# Fitting a nanobody to an acidic surface of RimI

How can a binder pair with exposed carboxylates while also covering the aromatic rings beside them? That is the problem posed by this site on the ribosomal protein S18 acetylase RimI from Lachnospiraceae, where charged groups need partners if they are to give up their water.

Target sequence: MLACDDASVGEAMLERQLTEEHRLLMISNVALGKAMFKKYDFADGLECFQVAYYSDDMPEVSDALDIRLAEEKDVPFLMENYDALSEEEMREEVKLGNILLGYEGNEIAGFVGEHLEGSIGLLHVLPKFRRKGYAIQLENAYIRKNMEAGFVPFGQVEIHNQASLALQEKLGLTRSEGTMIWMWR

Starting nanobody: EVQLVESGGGLVQPGGSLRLSCAASGFTISSYYMSWVRQAPGKGLEWIGRIQDNGYLLYNPSLESLVTISRDNSKNTLYLQMNSLRAEDTATYYCARTNLYFYKGPLTVKIYWGQGTTVTVSS

This is the structural model for those sequences.
């Protein structure tokens, strides 16, 4: 991860330190990131806003969902509905207590979690349960979990993901004025 | 199992056109960001463009006038239309899937690559 306001200093640091083993970079100076993308043959990139929940107000979570910590027995369900993690990675997230399930009655309606760097993610509402406000309830539950643990809840949203940007605004998260770029090869 | 299979490459004369296809299986392409990337012989990777899950299109500015990305969700297939081809467009063309949403985060990014299809632009 590189955060530097002076592009010439940042370029010199990358020239000295970047190796073939550096496959995923986050660069907060977007102009530098775009220049390095071409120079070092990165395959793709993602420009993001950062979002954070700075309010001291604990968001409400309705009684419509029964929120539970995911357990080992829930891993097969999670793997069936989320394909961005390996089974081993999903088991580790569950072991760490990083995944919440939302139940409507006896059925799992969706889930939410956090990535290893602490951002809120893994948000999924099963098709049967969509358009009931459950995504909001699940994210609010994770925001509360982070606040109760003394952390600032945060995430990243790709700049063209208007649906997610609208959702974060509705949930009261503050969007960064600038952007950052993830890039990978 | 996620699989991507490119096709439609071959020999084409300068000024000609080709449409490349990327048949996807094991996932629904409209739920992901889908990209085209090419590699000319002896050169590095060159990003061509991306169609996002909501249909938003992004292109490499140097290629934007020459290429069009589209998809057919009913066939689970990604397309690259290339026009006015030049000798420098000779390359292996790859499609790729990425998972880049706020709720998945960039640290969970996995890239699934096809095996590529070769385009040769020659008289």
């Amino acid at each position: 991860m590189l955060a530097c306001d002076d592009a010439s200093v940042g370029e010199a640091m990358l020239e000295r330190q970047l190796t073939e083993e550096h496959r995923l970079l986050m660069i907060s100076n977007v102009a530098l990131g775009k220049a390095m993308f071409k120079k070092y043959d990165f395959a793709d990139g993602l420009e993001c806003f950062q979002v954070a929940y700075y309010s001291d107000d604990m968001p409400e979570v309705s009684d419509a969902l029964d929120i539970r910590l995911a357990e080992e027995k829930d891993v097969p369900f999670l793997m069936e509905n989320y394909d961005a993690l390996s089974e081993e990675e999903m088991r580790e997230e569950v072991k760490l207590g990083n995944i919440l399930l939302g139940y409507e009655g006896n059925e799992i309606a969706g889930f939410v979690g956090e990535h290893l760097e602490g951002s809120i993610g893994l948000l999924h509402v099963l098709p049967k349960f969509r358009r009931k406000g459950y995504a909001i309830q699940l994210e609010n539950a994770y925001i509360r979990k982070n606040m109760e643990a003394g952390f600032v809840p945060f995430g990243q949203v790709e700049i063209h993901n208007q649906a997610s940007l609208a959702l974060q605004e509705k949930l009261g998260l503050t969007r960064s004025e600038g952007t950052m770029i993830w890039m990978w090869r | 199992e996620v699989q991507l299979v490119e096709s439609g490459g071959g020999l084409v004369q300068p000024g000609g056109s080709l449409r490349l296809s990327c048949a996807a299986s094991g996932f629904t392409i409209s739920s992901y960001y889908m990209s085209w990337v090419r590699q000319a012989p002896g050169k590095g990777l060159e990003w061509i463009g991306r169609i996002q899950d909501n249909g938003y299109l992004l292109y490499n500015p140097s290629l934007e006038s020459l290429v069009t990305i589209s998809r057919d969700n009913s066939k689970n297939t990604l397309y690259l239309q290339m026009n006015s081809l030049r000798a420098e467009d000779t390359a292996t063309y790859y499609c790729a899937r990425t998972n880049l949403y706020f709720y998945k985060g960039p640290l969970t990014v996995k890239i699934y690559w096809g095996q590529g299809t070769t385009v040769t632009v020659s008289s």

Numbering is sequential along each chain, with no antibody scheme. All structures and binding changes here are computed predictions, not observations. Each mutant is built on the current lead, initially the starting nanobody, and compared with it.

## R97Q/N99Y/G105R/T108N

Problem: In CDR3, R97 forms a salt bridge with target D83, and the G105 backbone hydrogen-bonds to target H115. N99 and T108 graze the target loop around A84. Is R97Q/N99Y/G105R/T108N predicted to weaken binding?

Solution: Yes, severely, and no reliable pose emerges. Losing the salt bridge or crowding the glycine position could be responsible. The starting nanobody remains the current lead.

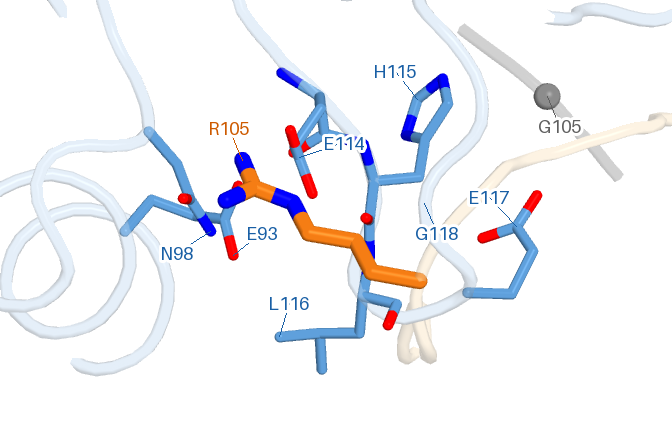
G105R on the earlier pose, with the old residue gray, the new one orange, and target residues including E114, H115 and E117 blue. Only one of the repeated predictions is pictured each time, with dashes for its possible hydrogen bonds; a bond that most other predictions lack is treated as absent in the text.

## Q52N/N99I/P106I

Problem: Q52 in CDR2 hydrogen-bonds to target E158. In CDR3, N99 grazes target D83 and A84, and P106 rests on target W182. Is the predicted effect of Q52N/N99I/P106I on affinity positive, negative, or null?

Solution: Positive, and this mutant becomes the current lead. I99 packs against target A84 and I106 against W182, while N52 gives up the hydrogen bond. The pose shifts: F102 gains a backbone hydrogen bond to target H115, Y103 meets target E93, and L107 reaches target W184. Better nonpolar packing may explain the gain, though no single mutation can be credited.

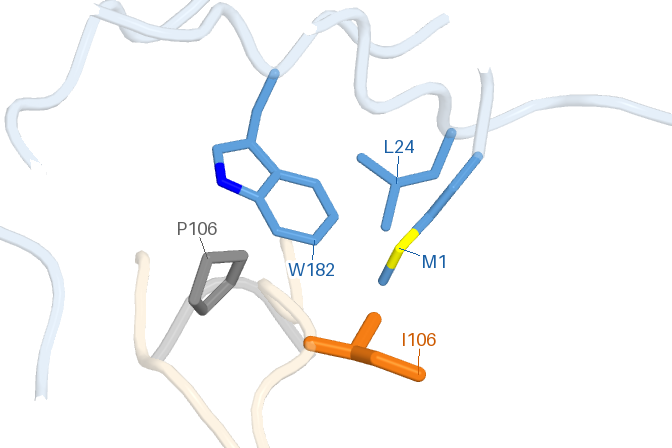
P106I near target M1, L24 and W182, with the old binder laid onto the new pose.

## N52R/F102S/L107I

Problem: N52 brushes target E158 and H160. In CDR3, F102 lies against target H115, Q156 and W182, and L107 against target L46, W182 and W184. Choose one label for N52R/F102S/L107I: beneficial, detrimental, or neutral.

Solution: Strongly detrimental to predicted binding, with no dependable pose. Serine probably cannot fill the phenyl ring's space, although the other mutations may contribute.

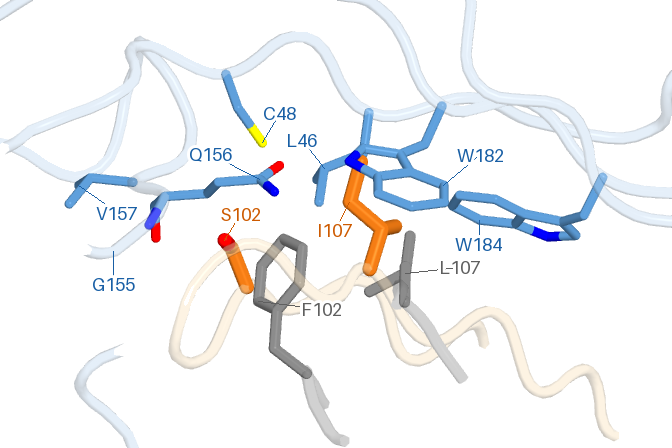
L107I and F102S on the earlier pose, near target L46, Q156, W182 and W184.

## Y33F/I99D/K104G/V109I

Problem: Y33 in CDR1 touches target L46, while I99, K104 and V109 in CDR3 touch target A84, L116 and W184, respectively. Might Y33F/I99D/K104G/V109I make this a weaker binder?

Solution: Yes, a much weaker one in the prediction, and its placement is uncertain. Aspartate near target D83 may be repelled, and glycine may loosen the loop.

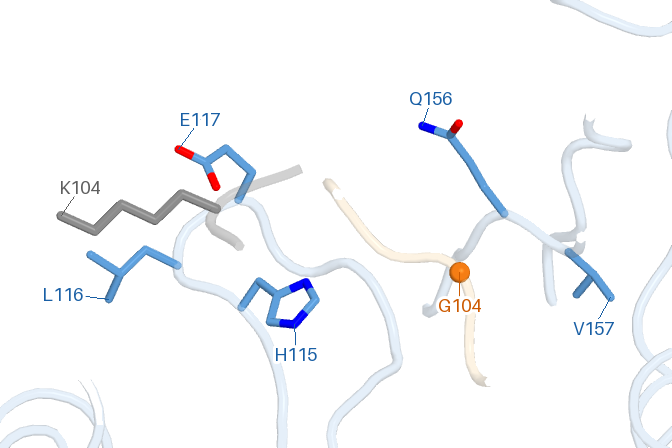
K104G on the earlier pose, near target H115, L116 and E117.

## I99D/Y103P/K104R

Problem: I99 contacts target A84, Y103 lies against target L85, E89 and E93, and K104 meets target L116. Does I99D/Y103P/K104R improve predicted binding?

Solution: No, it makes it far worse. D99 only skims target A84, P103 scarcely reaches target G118 and S119, and R104 settles on target F151. F102 loses its hydrogen bond to target H115, and I106 leaves target W182. These wider losses suggest a distorted CDR3, perhaps from the proline.

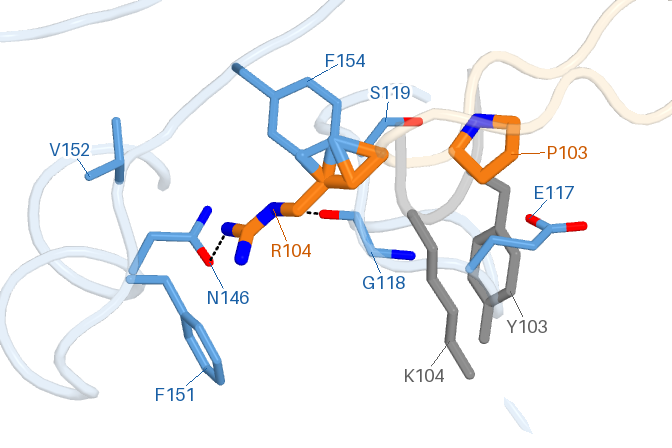
K104R and Y103P near target G118, S119 and F151, with the old binder laid onto the new pose.

## R50E/F102M/Y103R

Problem: R50 in CDR2 forms a salt bridge with target D44 and hydrogen-bonds to the target G45 backbone. F102 contacts target H115, Q156 and W182, and Y103 contacts target L85, E89 and E93. Is R50E/F102M/Y103R expected to weaken binding?

Solution: Yes, greatly, leaving no convincing pose. Reversing the charge beside target D44 is a plausible cause, but the three effects cannot be separated here.

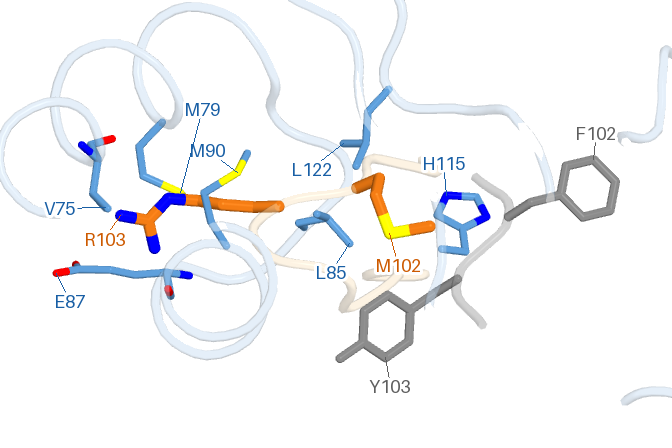
F102M and Y103R on the earlier pose, near target L85, M90 and H115.

## Y56F/Y101L/Y103P

Problem: Y56 in CDR2 packs against and hydrogen-bonds to target H160. Y101 hydrogen-bonds to target E89 and the A84 backbone, and Y103 rests on target L85, E89 and E93. Is the modelled effect of Y56F/Y101L/Y103P on affinity positive, negative, or null?

Solution: Sharply negative, without a trustworthy pose. The replacements cannot make side-chain hydrogen bonds, and proline may again bend CDR3 unfavorably.

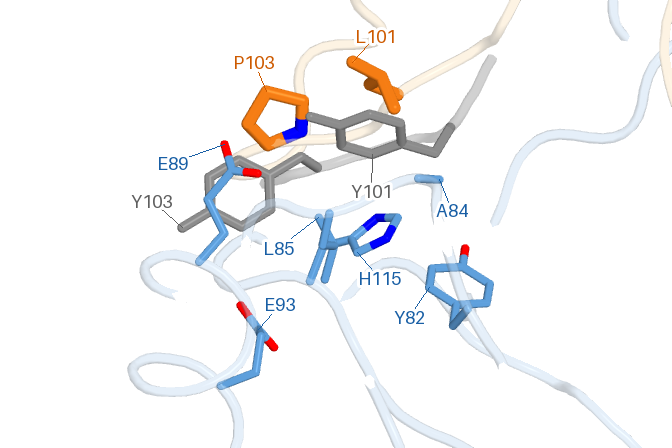
Y101L and Y103P on the earlier pose, near target A84, L85, E89 and E93.

## Y103R

Problem: Y103 holds its neutral ring against target L85, E89 and E93. Which label fits Y103R alone: beneficial, detrimental, or neutral?

Solution: Beneficial to predicted binding, making this the current lead. R103 forms a salt bridge with target E93, although Y101 loses its bond to the target A84 backbone and I106 leaves target W182. Charge pairing on this acidic helix apparently outweighs those losses. The earlier R50E/F102M/Y103R result therefore probably reflects one or both of its other mutations.

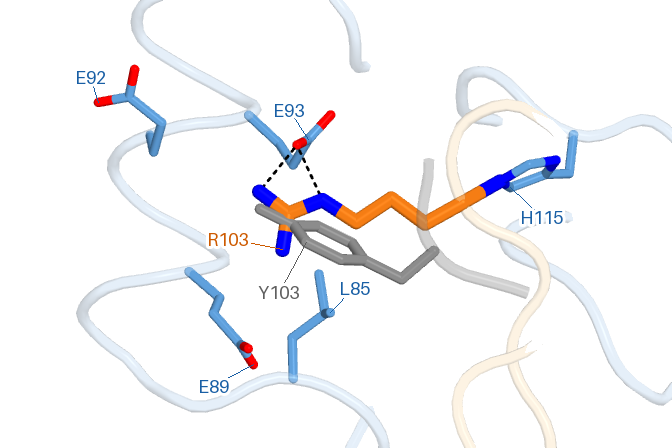
Y103R near target L85, E89, E92 and E93.

## N54S/G105W/K110Y

Problem: N54 in CDR2 hydrogen-bonds to the target H160 backbone, and the G105 backbone to target Q156. K110 in CDR3 bonds to the target A84 backbone and pairs with target E89. Would N54S/G105W/K110Y give a weaker binder?

Solution: Yes, predicted binding falls steeply, and no clear pose is found. Tyrosine cannot replace the lysine's charge, and, as with G105R, a bulky residue may not fit where glycine does.

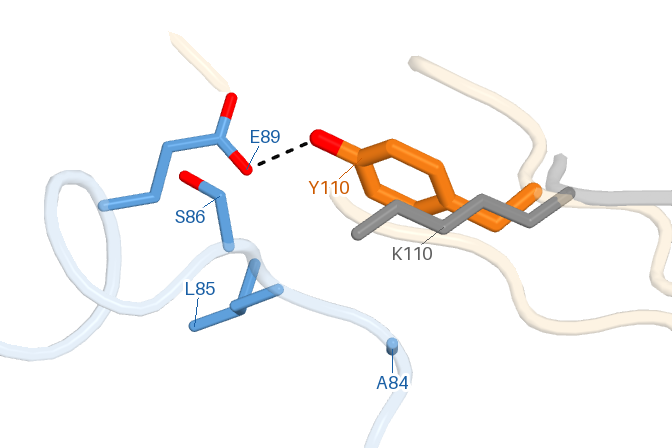
K110Y near target A84, L85, S86 and E89.

## Y32I/R50F/L100G

Problem: Y32 in CDR1 hydrogen-bonds to target D83, R50 pairs with target D44, and L100 in CDR3 covers target L46 and W184. Does Y32I/R50F/L100G improve computed binding?

Solution: No, it is much worse, and the nanobody cannot be placed reliably. Two target carboxylates probably lose partners, while glycine would leave a nonpolar gap.

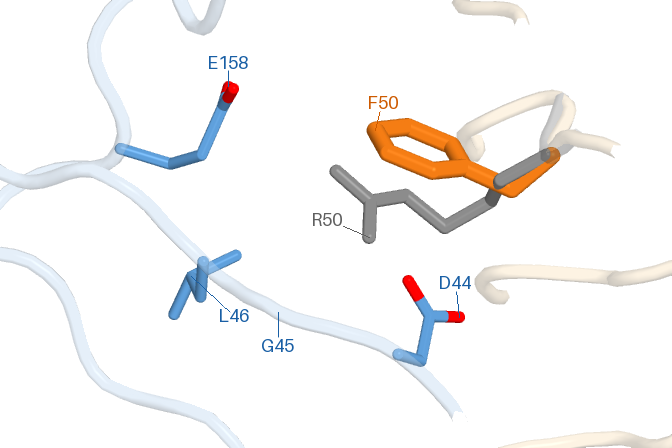
R50F on the earlier pose, near target D44, G45, L46 and E158.

## N54Y/F102H/R103L

Problem: N54 bonds to the target H160 backbone, F102 sits against target L46, Q156 and W182, and R103 pairs with target E93. Does N54Y/F102H/R103L weaken predicted binding?

Solution: Yes, by a wide margin, with no credible pose. Leucine cannot keep the salt bridge, and histidine may be too polar for the phenylalanine's surroundings.

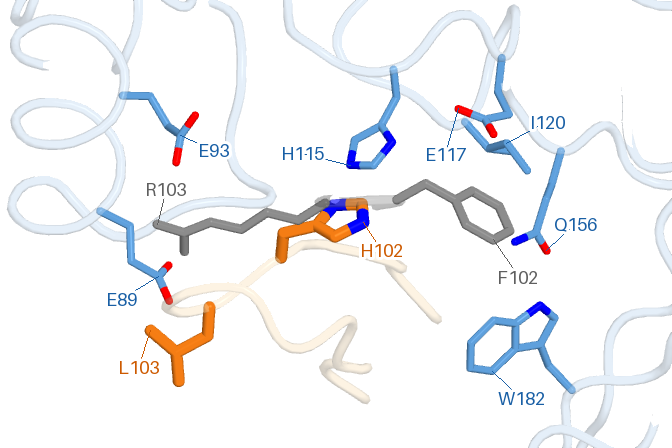
F102H and R103L on the earlier pose, near target E93, H115, Q156 and W182.

## Y56L/L58Q/F102R/R103H

Problem: Y56 and L58 in CDR2 both lean on target H160. F102 contacts target L46, Q156 and W182, and R103 bridges to target E93. Is the computed effect of Y56L/L58Q/F102R/R103H on affinity positive, negative, or null?

Solution: Heavily negative, and the pose is unresolved. Mostly neutral histidine is probably a poor partner for target E93, and an arginine one position earlier does not rescue this combination.

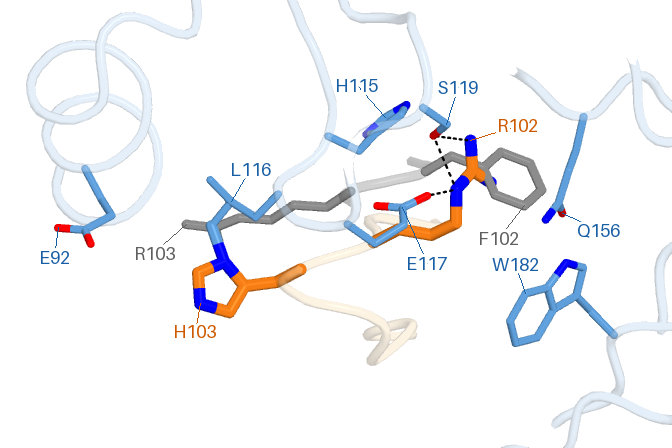
F102R and R103H near target E92, H115, E117 and W182.

## S31N/T98I/V109P/I111T

Problem: S31 in CDR1 has no lasting target contact, while T98, V109 and I111 in CDR3 all touch target W184. Is S31N/T98I/V109P/I111T beneficial, detrimental, or neutral?

Solution: Beneficial, the prediction says, and all four mutations enter the current lead. I98 packs against target W184, and P109 against both W184 and target L24. T111 only grazes the tryptophan, and N31 still has no steady partner. A better nonpolar fit around the indole, or a loop stiffened by proline, could explain the gain, but no mutation is tested alone.

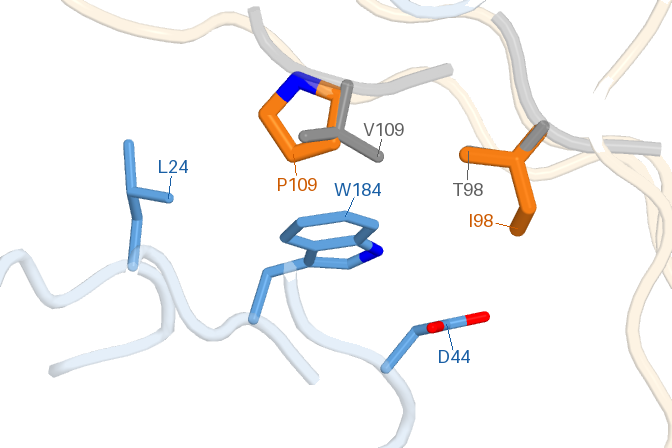
V109P and T98I near target L24, D44 and W184.

## Y33V

Problem: The ring of Y33 in CDR1 rests on target L46. Might Y33V make the nanobody a weaker binder?

Solution: Yes, it is predicted to be far weaker, with no secure pose. Here the loss belongs to one mutation. Valine is probably too short to replace the ring, though that contact alone hardly explains so large an effect.

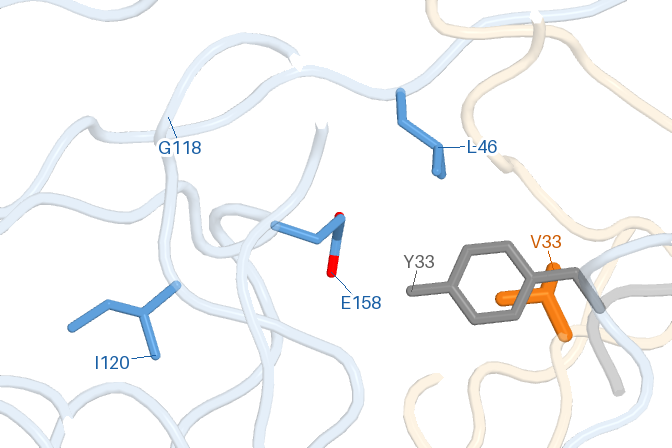
Y33V near target L46, G118, I120 and E158.

## N31F/L100Y/F102L

Problem: N31 has no steady partner, L100 covers target L46 and W184, and F102 nestles among target L46, H115, E117, Q156 and W182. Does N31F/L100Y/F102L improve predicted binding?

Solution: No, it becomes far worse, and the pose is in doubt. Tyrosine may crowd the space that L100 fills, while leucine may underfill that of F102. The current lead stands.

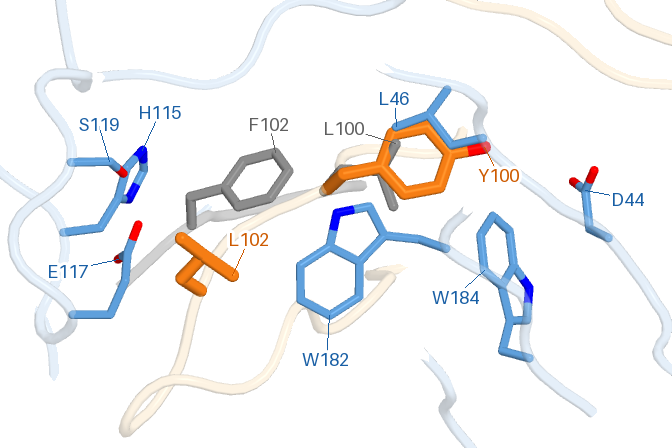
F102L and L100Y near target L46, H115, W182 and W184.

## What RimI wants from a binder

The best design carries S31N/Q52N/T98I/N99I/Y103R/P106I/V109P/I111T. It is predicted to bind far better than the starting nanobody, with moderate confidence in its modelled interface.

Final sequence: EVQLVESGGGLVQPGGSLRLSCAASGFTISNYYMSWVRQAPGKGLEWIGRINDNGYLLYNPSLESLVTISRDNSKNTLYLQMNSLRAEDTATYYCARIILYFRKGILTPKTYWGQGTTVTVSS

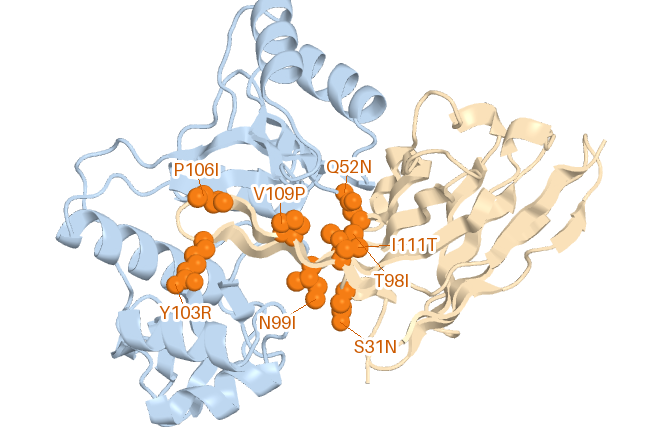
The final complex, with the target pale blue, the binder pale orange, and side chains that differ from the start as orange spheres.

The predictions favor nonpolar cover for target L46, W182 and W184, supplied by binder Y33, I98, L100, F102, I106, L107 and P109, with I99 against target A84. They also favor positive side chains facing the carboxylates: binder R50, R103 and K110 pair with target D44, E93 and E89, respectively. Binder Y32 adds a hydrogen bond to target D83, while N54, Y56 and L58 gather around target H160.

The clearest evidence, from single mutations, supports arginine over tyrosine at binder position 103 and tyrosine over valine at 33. The other lessons come from combined mutations and are less certain. They argue against replacing R50, L100 or F102, enlarging G105, or placing aspartate at 99 or proline at 103.